# Replacements in a nanobody against a Planctomycetia ferredoxin

The target is a ferredoxin from Planctomycetia, possibly a single domain of the full protein.

Target sequence: MTAEWKYAIRLSDIPESGIAECVIDGRIVALFTVENTIQAVDGICPHQGGSLANGSLHGCVIRCPWHGWEYDIHTGQHQSIPSVCIETFGTRIVNGCVEVKLS

Starting nanobody: QVQLQESGGGLVQAGGSLRLSCAASGSISNFETMGWYRQAPGKQRELLASIYGETLTSYADSVKDRFTISRDNAKNTVYLQINSLKPEDTAVYYCNSERVDESGDSYQYWGQGTQVTVSS

Co-folded model of the target and the binder:
């Protein structure tokens, strides 16, 4: 099946931090502006449900604000626990907006 | 009034490279998003790459790692470097820009296209 591109946010509405949270088709998605691209991941930390968009980004690693679990935003991979991974989503820029491809 | 002019297309063998240029004329001080599309015969126009502002970019998965969009604001020109070309990259390539006015209305501008033909 081919996933559809969904509107996420206008680029001008992304905070100066480069981090935004969006709800797309009932899913919470975290967006990160990093290295001149936008990365999209599941916005909810699988540990206990912390919001990754409220965390701290260091390079390409997002740290959950609740218990400090860390994920690579390109792969979704937990930085210490090999069996833990969050979903990542494709992004594109169209007409001043970010669109996300949910799987 | 903005007009876009693509150039740099042509015939190239598979594995080759081209650099496409999109020169803008007129006043473009409020160009926020510039992009490259292509359309092969019988197919829908496909977004390949976008640039917002000076450096924020995105790419279609089909061309990621082979194509690079860049912008020279002093020359009002956007480039698409297209490397490792394959016969399936054969298409007319179009430059696009988007301007948003003070009322929030969006206007899109398209060039006439430049043909890229990749032979095996």
């Amino acid at each position: 099946m081919t996933a559809e591109w969904k509107y996420a946010i206008r680029l001008s509405d992304i905070p100066e931090s480069g981090i935004a949270e969006c709800v797309i088709d009932g899913r919470i998605v975290a967006l990160f502006t990093v290295e001149n691209t936008i990365q999209a991941v599941d916005g909810i930390c699988p540990h206990q449900g912390g919001s990754l968009a409220n965390g701290s980004l260091h390079g390409c690693v997002i740290r959950c604000p609740w218990h400090g679990w860390e994920y690579d935003i390109h792969t979704g991979q937990h930085q210490s626990i090999p069996s833990v991974c969050i979903e990542t989503f494709g992004t594109r820029i169209v007409n001043g907006c970010v669109e996300v491809k949910l799987s | 009034q903005v007009q876009l002019q693509e150039s740099g297309g042509g015939l190239v063998q598979a594995g080759g490279s081209l650099r496409l240029s999109c020169a803008a004329s007129g006043s473009i001080s409020n160009f926020e998003t510039m992009g490259w599309y292509r359309q092969a015969p019988g197919k829908q126009r496909e977004l390949l790459a976008s640039i917002y502002g000076e450096t924020l970019t995105s790419y279609a998965d089909s061309v990621k790692d082979r194509f690079t969009i860049s912008r020279d604001n002093a020359k009002n020109t956007v480039y698409l470097q297209i490397n490792s070309l394959k016969p399936e990259d054969t298409a007319v390539y179009y430059c696009n820009s988007e301007r948003v006015d003070e009322s929030g209305d969006s206007y899109q501008y398209w060039g006439q296209g430049t043909q890229v033909t990749v032979s095996s």

The site comprises target strands around Thr37–Ile38 and Thr91–Val94, loops bearing Asn36, Asn95 and Gly96, and a helical turn at Leu11. The nanobody's CDR2 loop lies against Asn36 and Ile93, while CDR1 and CDR3 reach the Asn95–Gly96 loop. All structures and outcomes here are computed rather than measured, and real binding may differ.

Numbering is sequential along each chain rather than by an antibody scheme, and residues belong to the binder unless marked as the target's. Each mutant is made from, and compared with, the parent sequence, meaning the best design so far.

## Asp33 and Gln57

The first mutant has aspartate in place of Thr33, which hydrogen-bonds to the backbone of target Gly96, and glutamine in place of Thr57, whose backbone pairs with that of target Asn36. It is predicted to be far less able to bind. No reliable complex emerges, so neither replacement can be singled out, and the parent stays.

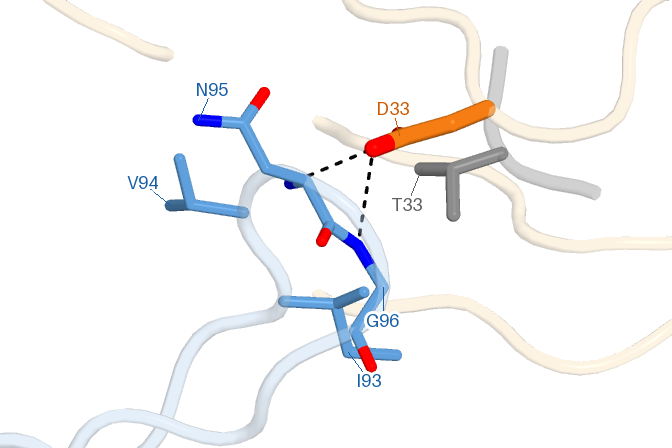
Aspartate in place of Thr33 near target Ile93 to Gly96, with the old side chain gray, the new one orange and target residues blue. In every panel, a dashed line is a polar contact in that particular model; the discussion ignores those that don't recur across predictions.

## Asp33, Phe58 and Leu108

Aspartate again replaces Thr33. Phenylalanine replaces Ser58, which rests on target Arg92 and Ile93 and bonds to the latter's backbone, and leucine replaces Gln108, a hydrogen-bond partner of target Asn95. In the model, this mutant performs far worse than the parent and finds no settled placement. Removing polar side chains from their partners may contribute, as may the charge at 33.

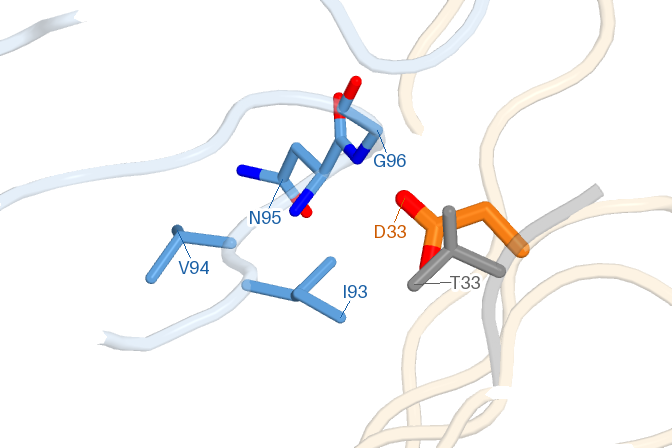
Aspartate in place of Thr33, beside target Ile93, Val94, Asn95 and Gly96.

## Ile50 and Lys56

Isoleucine goes in place of Ser50, which touches target Ile93 and bonds to its backbone, and lysine in place of Leu56, which nestles among target Asn36, Thr37, Ile38 and Ile93. The complex is expected to be much less stable. Its geometry is uncertain, but isoleucine cannot make serine's hydrogen bond, and lysine's charge may suit the partly nonpolar patch poorly.

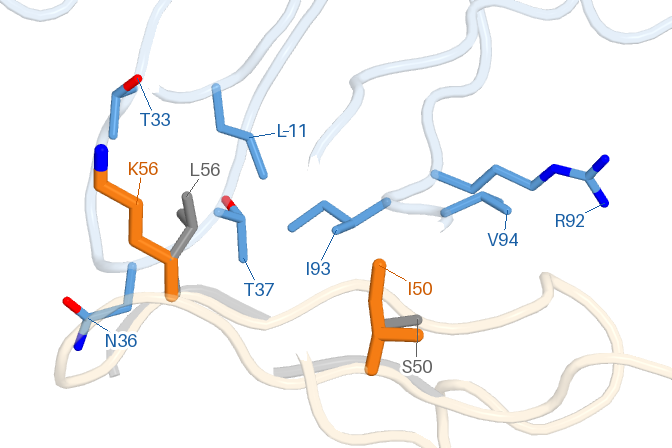
Ile50 and Lys56 overlaid on the parent's pose, near target Asn36, Thr37 and Ile93.

## Ile56, Ile57 and Ala58

Here isoleucines replace Leu56 and Thr57, and alanine replaces Ser58, altering the stretch that spans target Asn36 and Ile93. Predicted binding is severely impaired, with no dependable docking. Isoleucine branches closer to the backbone than leucine and might fit badly at 56, though the cause remains unresolved.

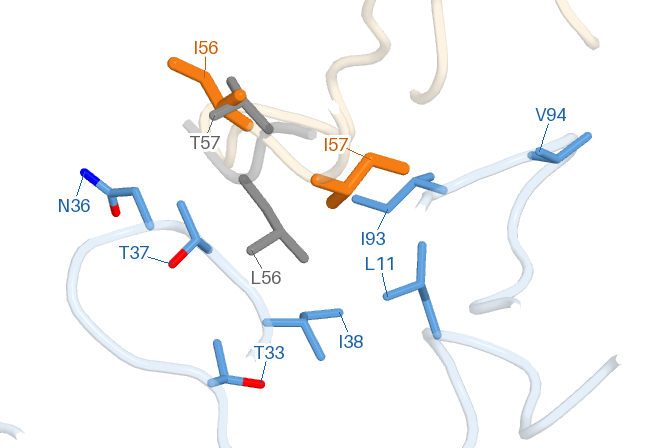
Ile56 and Ile57 superimposed on the parent's pose, near target Asn36, Thr37, Ile38 and Ile93.

## Leu33, Arg57 and Gly58

This mutant has leucine in place of Thr33, arginine in place of Thr57 and glycine in place of Ser58, residues that bond to the backbone of target Gly96, Asn36 and Ile93, respectively. It is expected to hold the target far more loosely. The model cannot place it with confidence; one possibility is that flexible glycine unsettles CDR2. The starting design remains the parent.

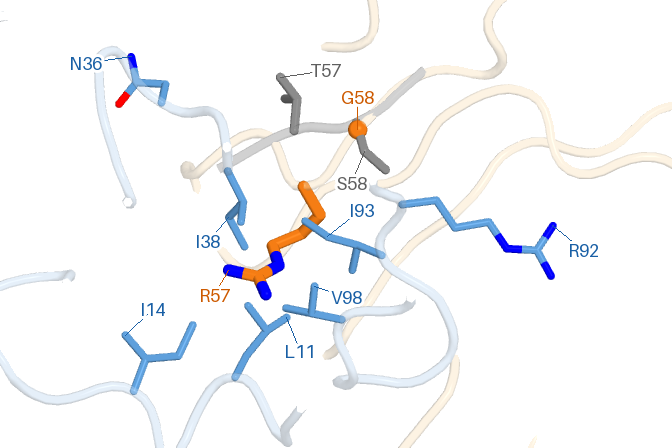
Arg57 and Gly58 laid onto the parent's pose, near target Asn36, Arg92 and Ile93.

## His57, Ile100 and Ser102

Histidine replaces Thr57, the backbone partner of target Asn36. In CDR3, isoleucine replaces Val100, which grazes target Arg10, and serine replaces Glu102, which has no lasting contact. These replacements are thought to leave the binder better able to bind, and all are carried forward.

His57 keeps the backbone pairing, adds a hydrogen bond to the backbone of target Asn36, and lies against target Asn36 and Thr37. Ile100 only brushes the target and Ser102 stays clear. Histidine's polar ring is thus a plausible contributor, although it is not tested alone.

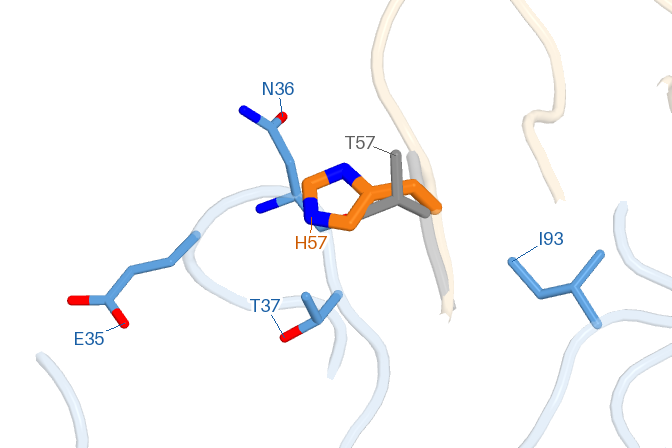
Histidine in place of Thr57, beside target Glu35, Asn36 and Thr37.

## Val33 and Val106

Valines go in place of Thr33, the partner of target Gly96, and Ser106, which has no steady contact. This mutant is predicted to outperform the parent and becomes the new parent sequence.

Val33, shaped like threonine but lacking its hydroxyl, now rests on target Ile93, and Val106 on target Asn95. Tyr52 also reaches target Ile93, Ile100 meets target Gly96, and Glu98 gains a bond to the backbone of target Asn95. The broader packing probably outweighs the lost hydrogen bond.

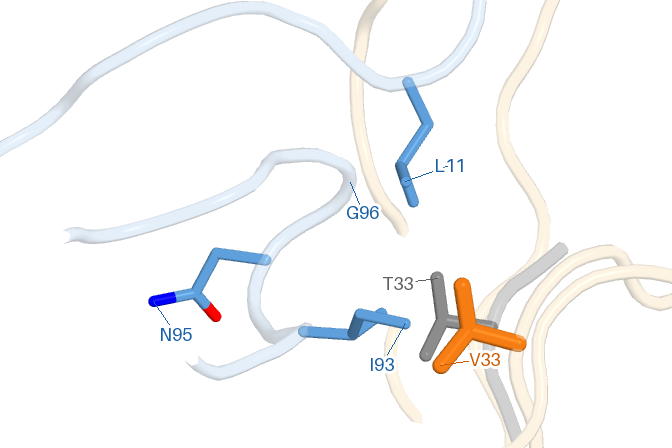
Valine in place of Thr33, with target Leu11, Ile93, Asn95 and Gly96.

## Gly33 and Thr57

Glycine replaces Val33, which covers target Ile93, and threonine returns in place of His57, which lies on target Asn36 and Thr37. The modelled complex is much less stable, so both are dropped.

Gly33 loses touch with the target, and Thr57 bonds to target Asn36 without the ring's packing. Ser50 and Ile100 also lose packing. Tyr52 and Leu56 find new contacts, but these apparently cannot make up for the thinner interface.

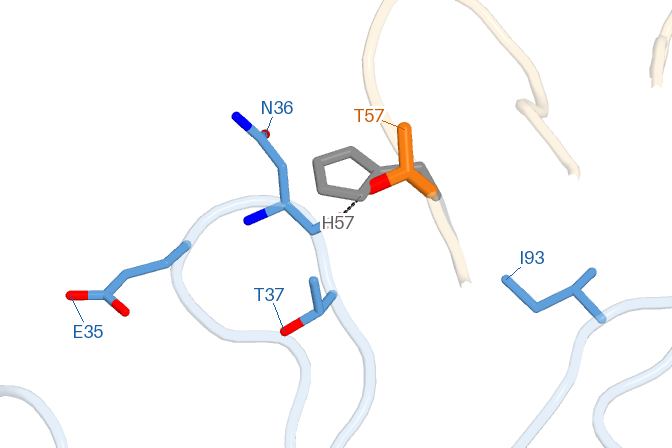
Threonine in place of His57, beside target Glu35, Asn36 and Thr37.

## Phe98 and Phe100

Phenylalanines replace Glu98, which bonds to the backbone of target Asn95 and Gly96, and Ile100, which sits on target Gly96. Computed binding is greatly impaired, and no trustworthy arrangement appears. The rings may crowd this loop, and phenylalanine cannot accept backbone hydrogen bonds as glutamate does.

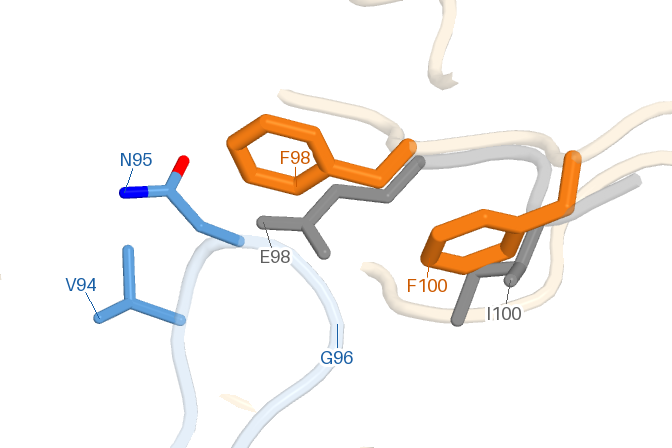
Phe98 and Phe100 overlaid on the parent's pose, by target Val94, Asn95 and Gly96.

## Ala58 and Ile103

Alanine goes in place of Ser58, the backbone partner of target Ile93, and isoleucine in place of Ser103, which skims target Arg10. The binder is expected to hold on about as tightly as the parent, which is retained.

Ala58 still rests on target Arg92 and Ile93, Ile103 makes no steady contact, and Tyr52 slips off target Ile93. Serine's hydroxyl therefore looks dispensable here, which suggests that the isoleucines mattered more in the earlier Ala58 mutant.

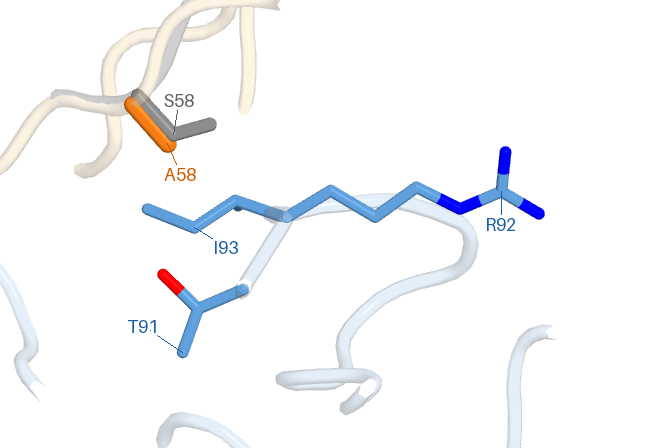
Alanine in place of Ser58, against target Thr91, Arg92 and Ile93.

## Phe52, Tyr57 and Asn106

Phenylalanine replaces Tyr52, which touches target Leu11 and Ile93. Tyrosine replaces His57, on target Asn36 and Thr37, and asparagine replaces Val106, on target Asn95. The mutant is predicted to be far less able to bind.

Phe52 keeps only target Leu11. Tyr57 retains the backbone pairing but loses the extra hydrogen bond and target Thr37, while Thr55 trades its side-chain bond and packing with target Asn36 for a backbone bond. Asn106 gains a bond to target Asn95, seemingly too little to offset the weakened CDR2 contacts.

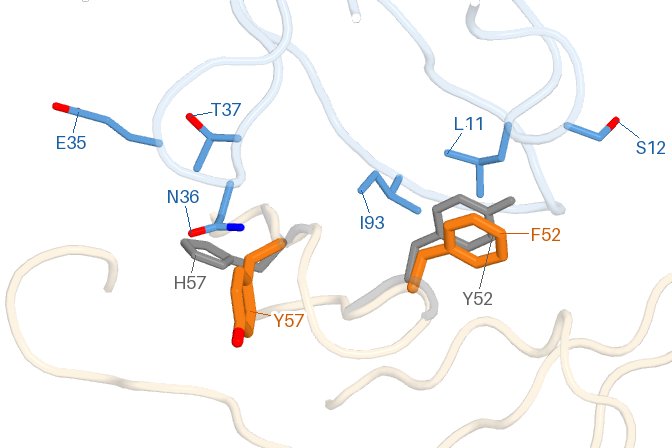
Phe52 and Tyr57, with target Leu11, Asn36, Thr37 and Ile93.

## Leu58 and Asp104

This mutant has leucine in place of Ser58, on target Arg92 and Ile93, and aspartate in place of Gly104, at the fringe of target Arg10. It performs worse than the parent in the model and is set aside.

Leu58 extends to target Ile38 and Thr91, Asp104 forms a salt bridge with target Arg10, and His57 gains a backbone bond to target Thr37. However, Ser50 loses target Ile93 and framework Leu47 loses target Val94. The bulkier leucine may lever its neighbors off the strand.

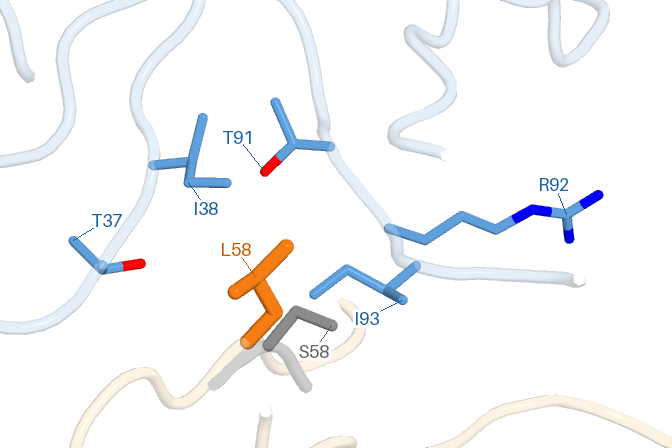
Leucine in place of Ser58, among target Ile38, Thr91, Arg92 and Ile93.

## Leu33, Gln98 and Thr103

Leucine replaces Val33, on target Ile93; glutamine replaces Glu98, on the target's Asn95–Gly96 loop; and threonine replaces Ser103, near target Arg10. The complex is expected to be much less stable.

Leu33 reaches target Val94 as well, Gln98 keeps the backbone bonds but stops packing on target Asn95, and Thr103 makes no steady contact. Tyr52 leaves target Ile93. These modest shifts hardly explain so large a drop, though leucine's length or glutamate's lost charge may matter.

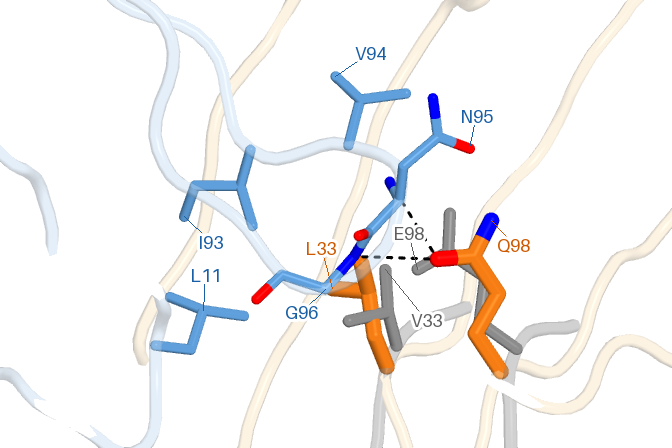
Leu33 and Gln98, facing target Ile93, Val94, Asn95 and Gly96.

## Tyr33, Ile52 and Thr103

Tyrosine goes in place of Val33 and isoleucine in place of Tyr52, both of which touch target Ile93, while threonine again replaces the peripheral Ser103. Predicted binding is heavily impaired, without a credible docked structure. A ring may be too large at 33, and isoleucine may not reproduce tyrosine's fit against target Leu11.

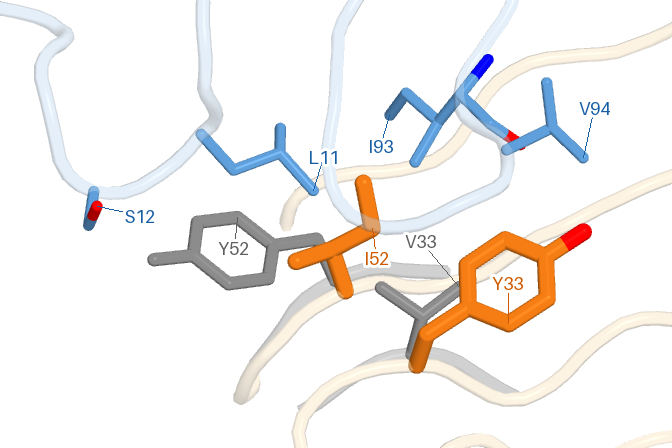
Tyr33 and Ile52 superimposed on the parent's pose, near target Leu11 and Ile93.

## Phe52 and Gly58

Phenylalanine replaces Tyr52, on target Leu11 and Ile93, and glycine replaces Ser58, on target Arg92 and Ile93. The binder is expected to hold on far more loosely, and its position is uncertain. Both replacements occur in earlier unfavorable mutants, so the missing tyrosine hydroxyl, the missing side chain at 58, or both could be responsible.

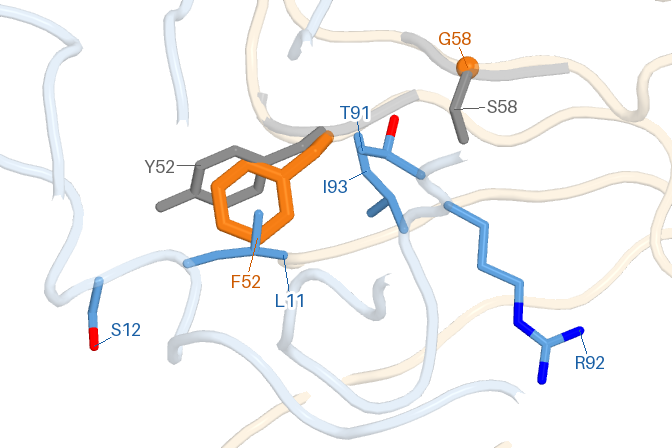
Phe52 and Gly58 laid onto the parent's pose, near target Leu11, Arg92 and Ile93.

## Arg57, Ile58 and Lys100

Arginine replaces His57, on target Asn36 and Thr37; isoleucine replaces Ser58, on target Arg92 and Ile93; and lysine replaces Ile100, on target Gly96. The mutant is thought to be far less able to bind, and the parent stays. No convincing complex is found, but crowding at 58 and added positive charge near target Arg92 and Arg10 are possible causes.

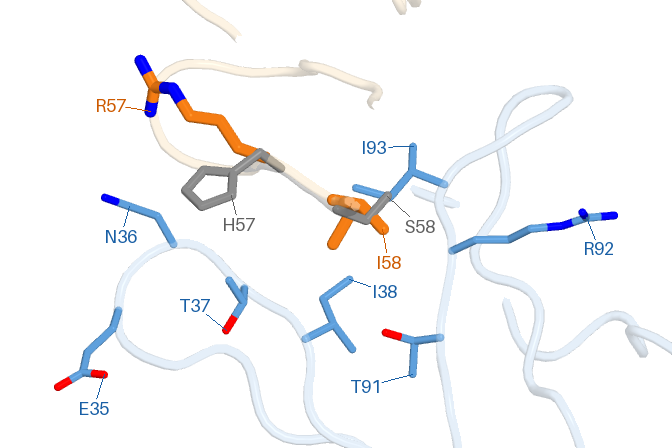
Arg57 and Ile58 overlaid on the parent's pose, near target Asn36, Thr37, Arg92 and Ile93.

## Asn55 and His108

Asparagine goes in place of Thr55, which touches and hydrogen-bonds to target Asn36, and histidine in place of Gln108, which bonds to target Asn95. This mutant is predicted to perform better than the parent, and both replacements are kept.

Each new residue preserves its predecessor's interactions. Glu98 gains packing on target Val94, while Tyr52 lets go of target Ile93. The contacts do not clearly explain the gain; the polar groups may simply fit the target's asparagines better.

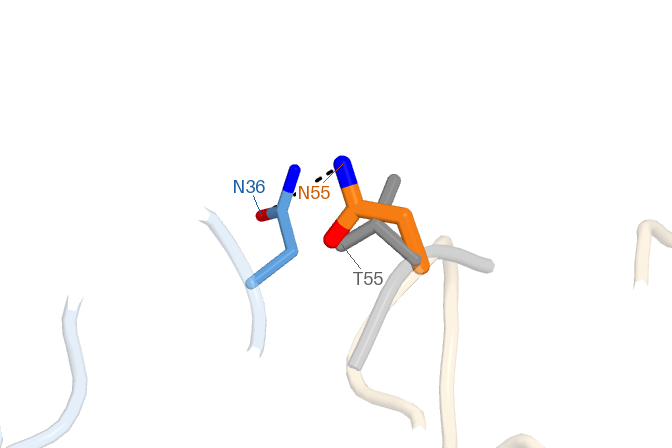
Asparagine in place of Thr55, beside target Asn36.

## What this target asks of a binder

That last mutant is the best overall, with a confidently modelled interface and far better predicted binding than the start. It carries Val33, Asn55, His57, Ile100, Ser102, Val106 and His108.

Final nanobody: QVQLQESGGGLVQAGGSLRLSCAASGSISNFEVMGWYRQAPGKQRELLASIYGENLHSYADSVKDRFTISRDNAKNTVYLQINSLKPEDTAVYYCNSERIDSSGDVYHYWGQGTQVTVSS

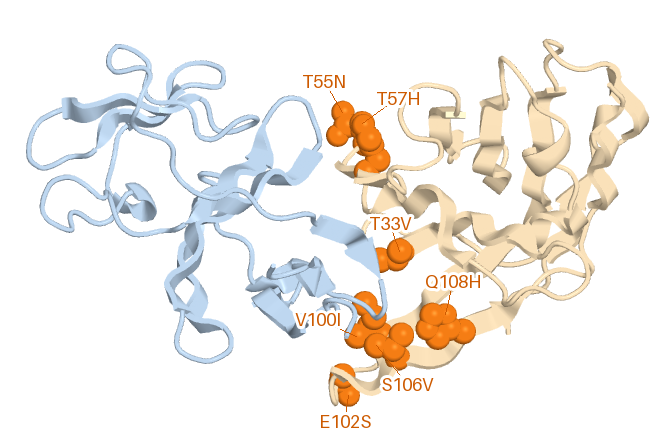
The final complex, with the target pale blue, the binder pale orange and side chains that differ from the start as orange spheres.

The predictions favor surrounding target Ile93 with compact valine at 33, leucine at 56 and small residues at 50 and 58, where serines also bond to its backbone. Alanine appears tolerable at 58. Tyr52 covers target Leu11, and Leu47 covers target Val94.

The target's loops favor hydrogen-bonding partners: Asn55 and His57 for target Asn36, and Glu98 and His108 for the target's Asn95–Gly96 turn, with aliphatic Ile100 and Val106 alongside. Positions 102 and 103 contribute little direct contact.

Because replacements come in groups, individual preferences remain inferences. Still, the predictions argue against charge, bulk or glycine at 33, glycine or large residues at 58, rings at 98 and 100, and changes to Ser50, Tyr52 or Leu56. They also disfavor new peripheral contacts that come at the expense of the fit along the target's Ile93–Val94 strand.